User: The target is a DUF3077 domain-containing protein from the Pseudomonas aeruginosa group.

Target sequence: MKDITTSEYSFDTCGEASKRQLLLSVKQGIDALDALENAVFLIGSAKEPIFSAAMGEQPLEHNPAWLVHHALQTAEAVIYGVIAGMEDKKEGSK

Starting antibody Fv: VH: EVKLEESGGGLVQPGGSMKLSCVASGFSFIKLIYNWVRQSPEKGLEWVAEIEEDFLKEVTYYAESVKGRFTISSDKSKRSVYLQMNNLRAEDTGIYFCSLYYLNRFYWGQGTLVTVSS VL: QAVVTQESALTTSPGETVTLTCRSSTGDVLSGYQVNWVQEKPDHLFTGLIGGTSIRNPGVPARFSGSLIGDKAALTITGAQTDDEAIYFCALWTGTSLVFGGGTKLTVL

In silico complex, binder last:
């Protein structure tokens, strides 16, 4: 695990979505455990407004909903960067 | 290691039908974009169809030359993608490759030959 | 009906740096767009090199790099080797279709 780092992974469609232009990227070379801890924090942060909406305490719509969506999307991208890094290490160790 | 293996090619008469298969392995089965691409001496590499798979959604695209005749589909449980080809024409002859766009990387299979001839 | 244009042939020598380009008839190739590079060797052996404009497939040597130069996508081979002699295709996503260029035959003498 300590030798596993992220690979570059681009995400976050911008502009005309059909063109598949991507705005953001997970940086190559970030320690996998540090990256995954960040992803866990993003997921945890997204869960709280979702739970509040499920309990009927506060609706989740418009800008707050988009922020939750972005947090989850970013966590997902971080995980993909780690997965790609693990796959690249397997190829490199041949 | 990502691997793609096509099958189902062969000889078929004009107007006939054929179904190609591609079995994929060596990756997490999420956010996949599959393509069928064909190669012929006359036209070089020609994209045929694409299926974009996102968790609960599928979106398909087709080259104008095959619209209405070809159908791309997938079976996630079998890690397979298919190309149903109907009303085949001589110009559909070529080597058909399955390709995969996965984690910003582009992977290719070995190809299966389709010959449309009387 | 986008047309993707590549050099038909290029010649280089071992150890030299060579750049292959990929241009779209429908507009500039912008950063972040889906640009893919694939190598074809005999007999119809295709190997993916680059996806997402600049991201190398696992196992692809570091001498291969993808980038943008002006309004074009580029594949640069830094320190070409004799076994890099091959045909190189780029593919661009146009919004509704994937369009391949005609391929560049690279000769390494």

Expert: All structures and effects here are computed, not measured, with each outcome resting on how a predicted interface scores.

User: Numbering each chain sequentially, what does heavy Y102K with light T94D do?

Expert: The prediction is essentially unchanged, so the start remains the reference. Heavy 102 trades a hydrogen bond to target E87 for a salt bridge, suggesting either can serve. Light 94 still only grazes target K19.

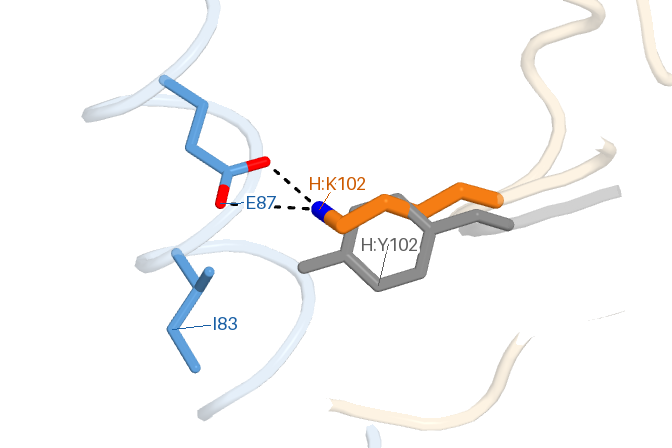
Heavy Y102K near target I83 and E87, with the old side chain gray, the new orange and the target blue. Here and below, any dashes link polar atoms that lie close in one sampled model; the description keeps to bonds found in a majority of the models.

User: What about heavy E50S/R105Y?

Expert: A predicted loss, with no reliable pose to inspect. Heavy E50 and R105 form salt bridges with target R20 and D88 in the reference, and removing both charges plausibly costs that anchoring.

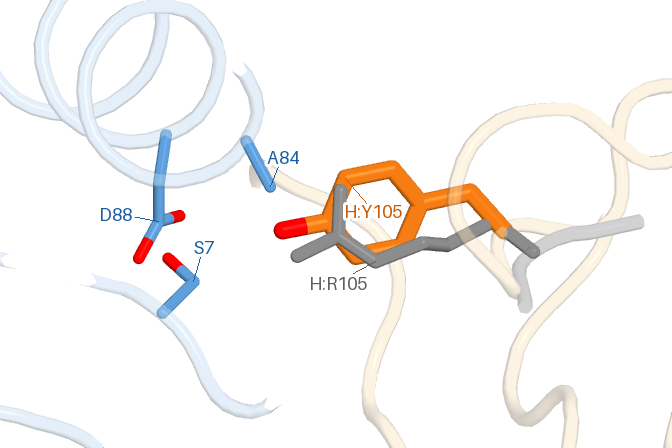
Heavy R105Y with target S7, A84 and D88.

User: And heavy S28L/Y101E?

Expert: This brings a predicted gain and becomes the reference. In CDR-H1, leucine packs against target I83, which serine hardly reached. That hydrophobic pairing may help, though heavy 101 changes too, without steady target contact either way.

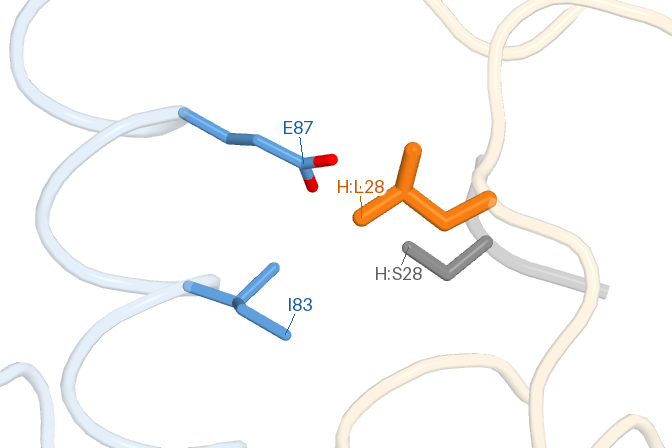
Heavy S28L beside target I83 and E87.

User: Next, heavy E53Q with light T96N?

Expert: Another predicted gain, and both changes carry forward. Light N96 rests against target S18, where threonine had no lasting contact. Heavy 53 makes none in either form, but losing its charge could ease repulsion near target E76.

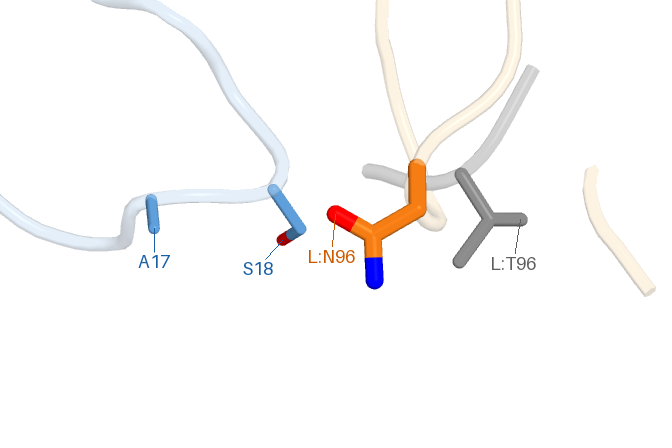
Light T96N near target A17 and S18.

User: How does light G32L/I55L fare?

Expert: The predicted loss is large. Light 32 gives up its backbone hydrogen bond with target L22 and leans on Q21. Light T26, S31 and Q34 also lose hydrogen bonds to target K19, Q21 and R20, respectively, so CDR-L1 may need glycine's small size or flexibility. Light 55 still packs against target E8.

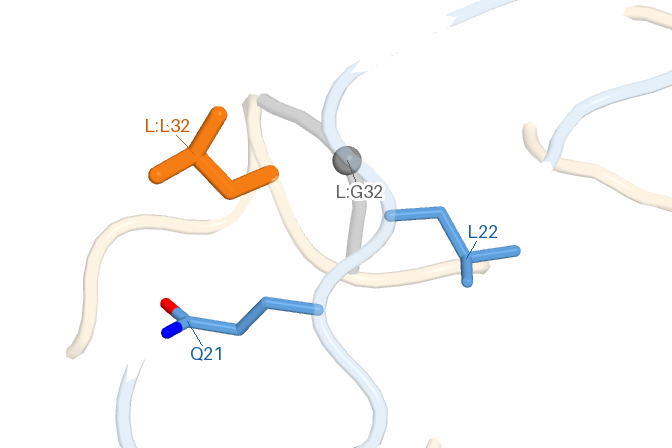
Light G32L with target Q21 and L22.

User: What happens with heavy K31Y/L103N?

Expert: A large predicted loss, and the pose becomes uncertain. Heavy L103 packs against Y80 and A84 on a target helix, a nonpolar patch that probably suits asparagine poorly. Heavy K31 only brushes target Y80, but its replacement could also contribute.

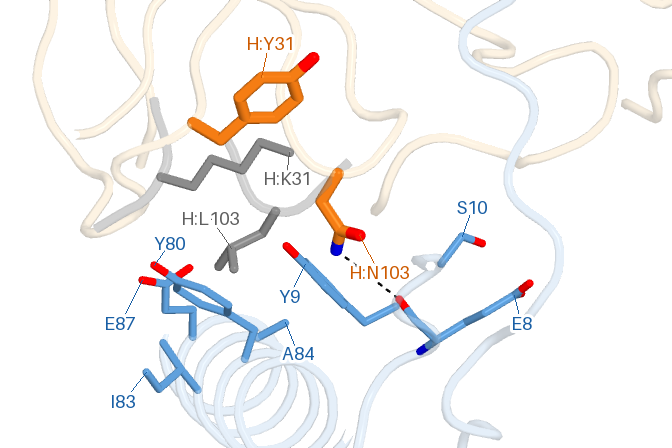
Heavy L103N/K31Y with target E8, Y9, S10, Y80, I83, A84 and E87.

User: And light G32T/N96Y?

Expert: This step gives a predicted loss. Threonine keeps the backbone bond with target L22, yet the same three neighbouring hydrogen bonds vanish as with leucine, again suggesting the loop favors glycine. Tyrosine at light 96 keeps the contact with target S18.

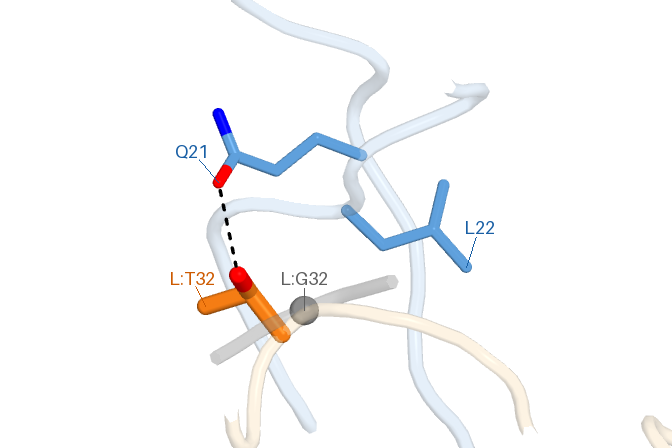
Light G32T beside target Q21 and L22.

User: What of heavy L28Y with light Y33F?

Expert: The result is a predicted loss. Heavy Y28 reaches target E87 as well as I83, and light F33 still packs on target K19 and Q21. Light T26 loses its bond to K19, but others form elsewhere, leaving the cause unclear.

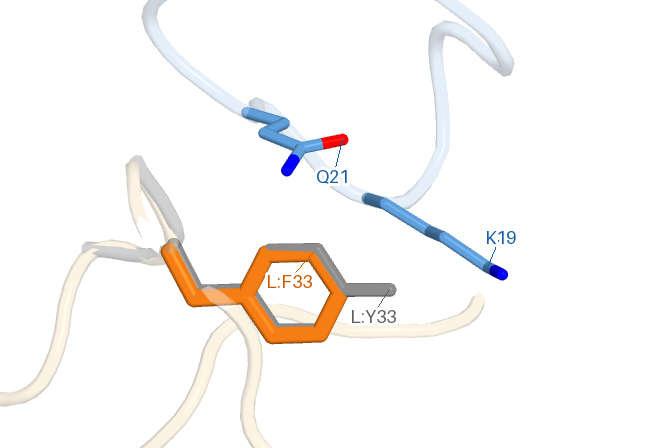
Light Y33F with target K19 and Q21.

User: Heavy Y102W with light S54T?

Expert: Together they cause a large predicted loss. In CDR-H3, tryptophan packs against target I83 and E87 but lacks tyrosine's hydrogen bond to E87. Since lysine was tolerated, a polar partner for that carboxylate seems more useful than bulk. Light 54 stays marginal to target E8.

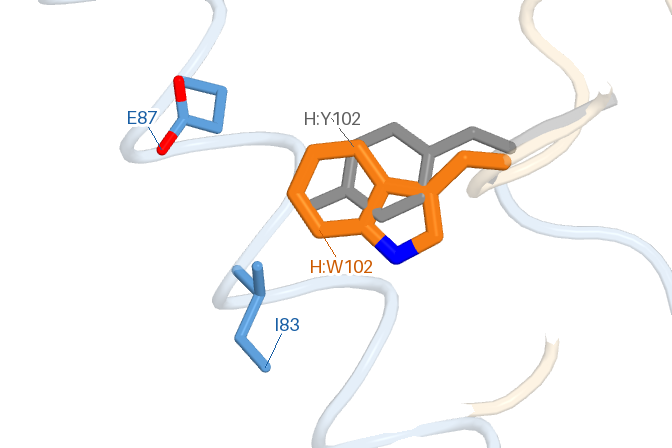
Heavy Y102W near target I83 and E87.

User: How about heavy Y34Q with light Q34L?

Expert: A large predicted loss follows. Leucine at light 34 keeps packing on target L22 and makes a backbone bond with K19, but cannot replace glutamine's hydrogen bond to the R20 backbone. Heavy 34 has no steady target contact, though its tyrosine might support the binder's loops.

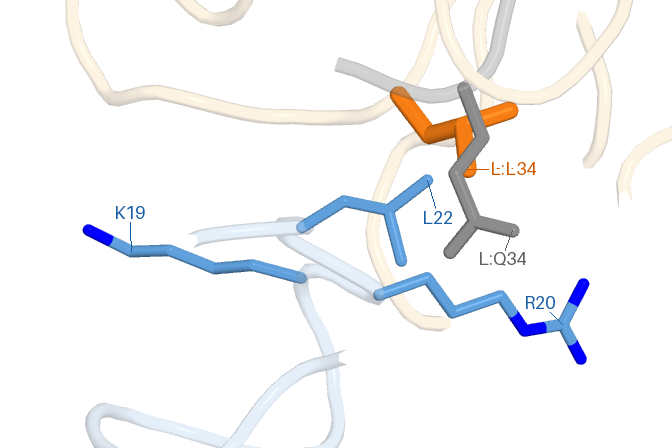
Light Q34L with target K19, R20 and L22.

User: And light S31G/I55M?

Expert: They produce a large predicted loss. Light 31 loses its backbone hydrogen bond to target Q21, perhaps because glycine loosens the loop, and light T26 releases target K19. Methionine still packs on target E8, though it may fit differently from branched isoleucine.

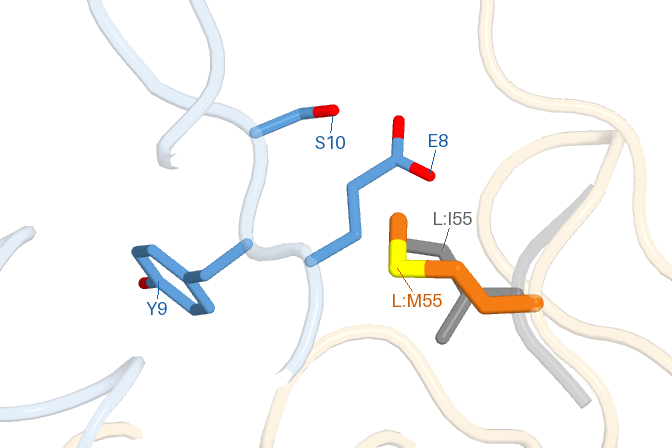
Light I55M near target E8, Y9 and S10.

User: What does heavy N104R with light S54N do?

Expert: It comes out as a predicted loss. Arginine keeps asparagine's packing on target Y9 and its bond to the S10 backbone, and adds a hydrogen bond to Y9. Light N54 gains one to target E8. These added contacts do not explain the outcome.

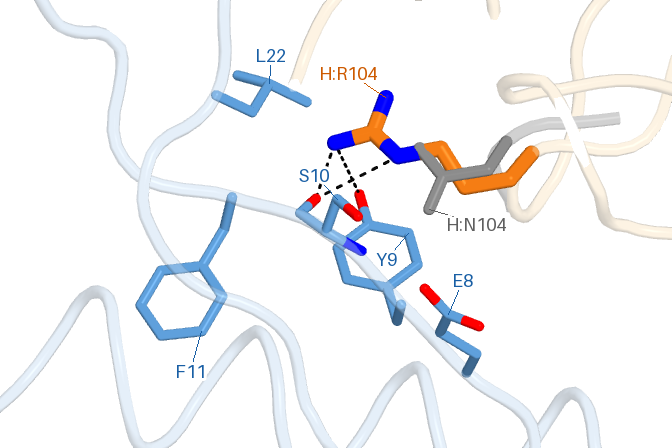
Heavy N104R with target E8, Y9, S10, F11 and L22.

User: Heavy F29E with light T94A?

Expert: A predicted gain makes this the new reference. Heavy 29 has no steady target contact before or after. The smaller light A94 no longer grazes target K19, and light W93 now packs there, perhaps given more room. Neither change is tested alone.

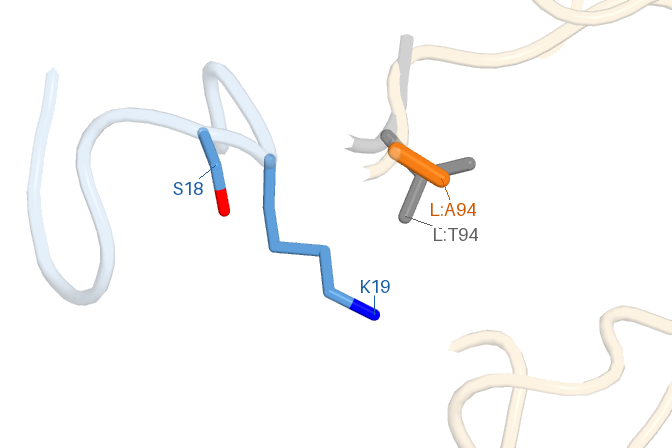
Light T94A near target S18 and K19.

User: What about heavy I30V with light S31Y?

Expert: That is a predicted loss. The shorter valine still packs against target Y80, while light Y31 loses steady target contact, including the backbone bond to Q21. With glycine dropping that bond too, serine may best hold the loop's shape.

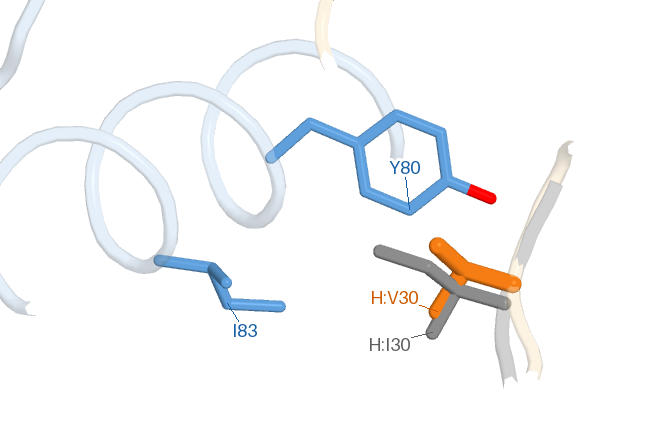
Heavy I30V beside target Y80 and I83.

User: And heavy F106Y with light Y33H?

Expert: No real difference is predicted, and the reference stays. Histidine's ring packs on target K19 and Q21 as tyrosine's does, so it appears an adequate substitute. Heavy 106 has no steady target contact either way.

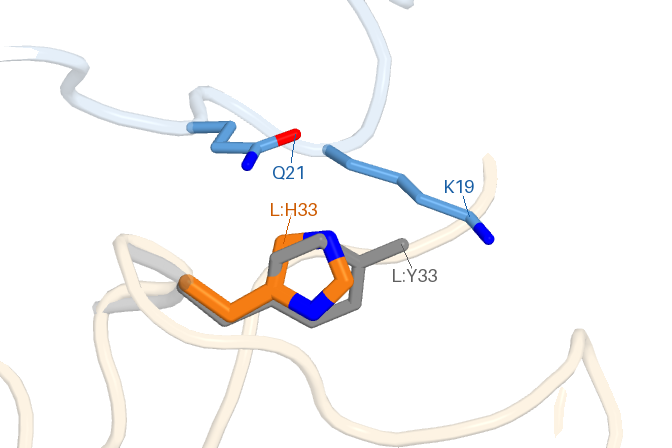
Light Y33H with target K19 and Q21.

User: How does heavy F55N with light S31G turn out?

Expert: As a predicted loss. Glycine again forfeits the backbone bond to target Q21, strengthening the case for serine. In CDR-H2, heavy 55 also loses its faint contact with target E76 and Y80.

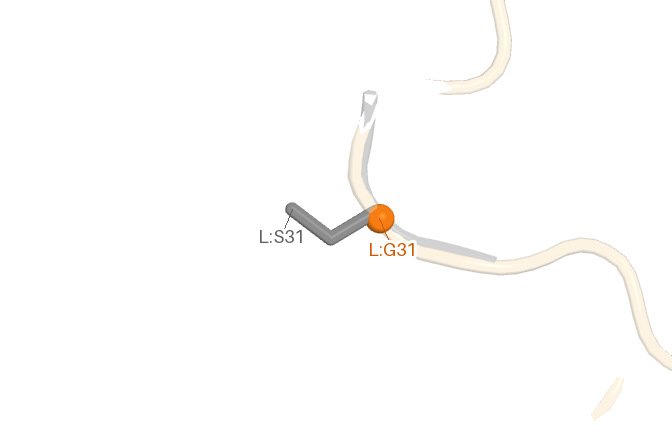
A close-up of light S31G, with no target residue near enough to draw.

User: Light G32Q/S54Y?

Expert: The pair yields a predicted loss. Glutamine bonds to target K19, but the backbone bond with L22 disappears, as do the light T26 and S31 hydrogen bonds and light Y33's packing on target Q21. CDR-L1 again seems disturbed. Light Y54 makes no stable target contact.

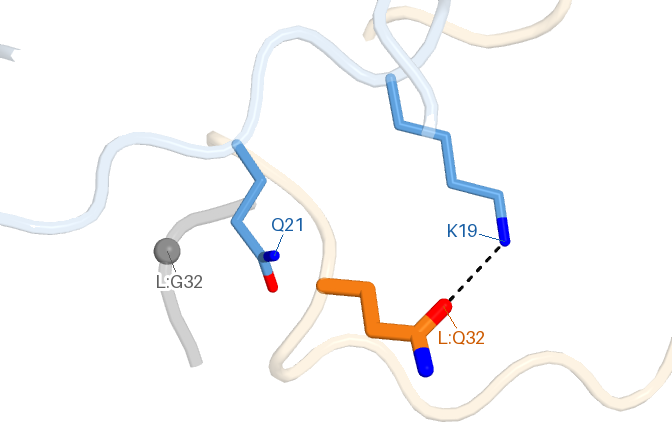
Light G32Q near target K19 and Q21, with the old binder laid onto the new pose.

User: And light I55K/W93Q?

Expert: Here the predicted loss is large. Lysine adds a hydrogen bond to target S7 and glutamine one to R20. However, tryptophan's packing on target K19 goes, as do the light T26 and S31 bonds, and target R20 switches its salt bridge from heavy E50 to heavy E101. The broad ring may help organize this region.

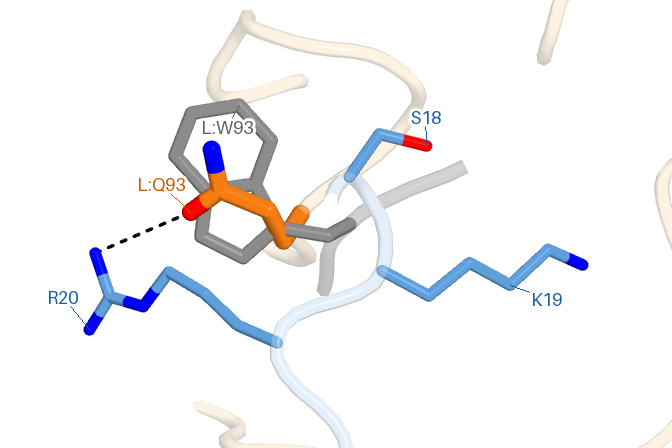
Light W93Q with target S18, K19 and R20.

User: Which design is best overall?

Expert: The one carrying heavy S28L/F29E/E53Q/Y101E and light T94A/T96N, a large predicted gain over the start, with a confidently modelled interface.

Final sequence: VH: EVKLEESGGGLVQPGGSMKLSCVASGFLEIKLIYNWVRQSPEKGLEWVAEIEQDFLKEVTYYAESVKGRFTISSDKSKRSVYLQMNNLRAEDTGIYFCSLEYLNRFYWGQGTLVTVSS VL: QAVVTQESALTTSPGETVTLTCRSSTGDVLSGYQVNWVQEKPDHLFTGLIGGTSIRNPGVPARFSGSLIGDKAALTITGAQTDDEAIYFCALWAGNSLVFGGGTKLTVL

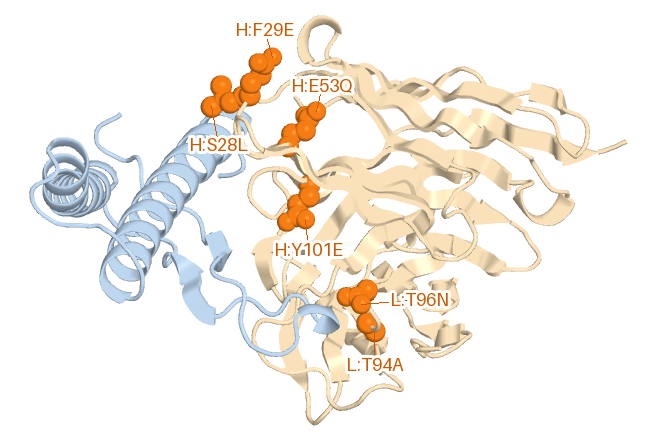
The final complex, with the target pale blue, the binder pale orange and side chains differing from the start as orange spheres.

User: What does this target want from a binder?

Expert: The predictions favor nonpolar side chains at heavy 28, 30 and 103 against target Y80, I83 and A84. Around that patch, they favor a hydrogen-bond donor or positive charge at heavy 102 for target E87, and complementary charges at heavy E50 and R105 for target R20 and D88. Heavy N104 meets target Y9 and S10, and light I55 meets E8.

Along target S18 to L22, they favor keeping light S31, G32 and Q34 for hydrogen bonds involving backbone, with tyrosine or histidine at light 33, tryptophan at 93, alanine at 94 and asparagine at 96.

They argue against enlarging light G32, stripping the polar group from light Q34, putting tryptophan at heavy 102, or trading established packing for extra hydrogen bonds. Because the changes come in pairs, each single-position preference remains an inference.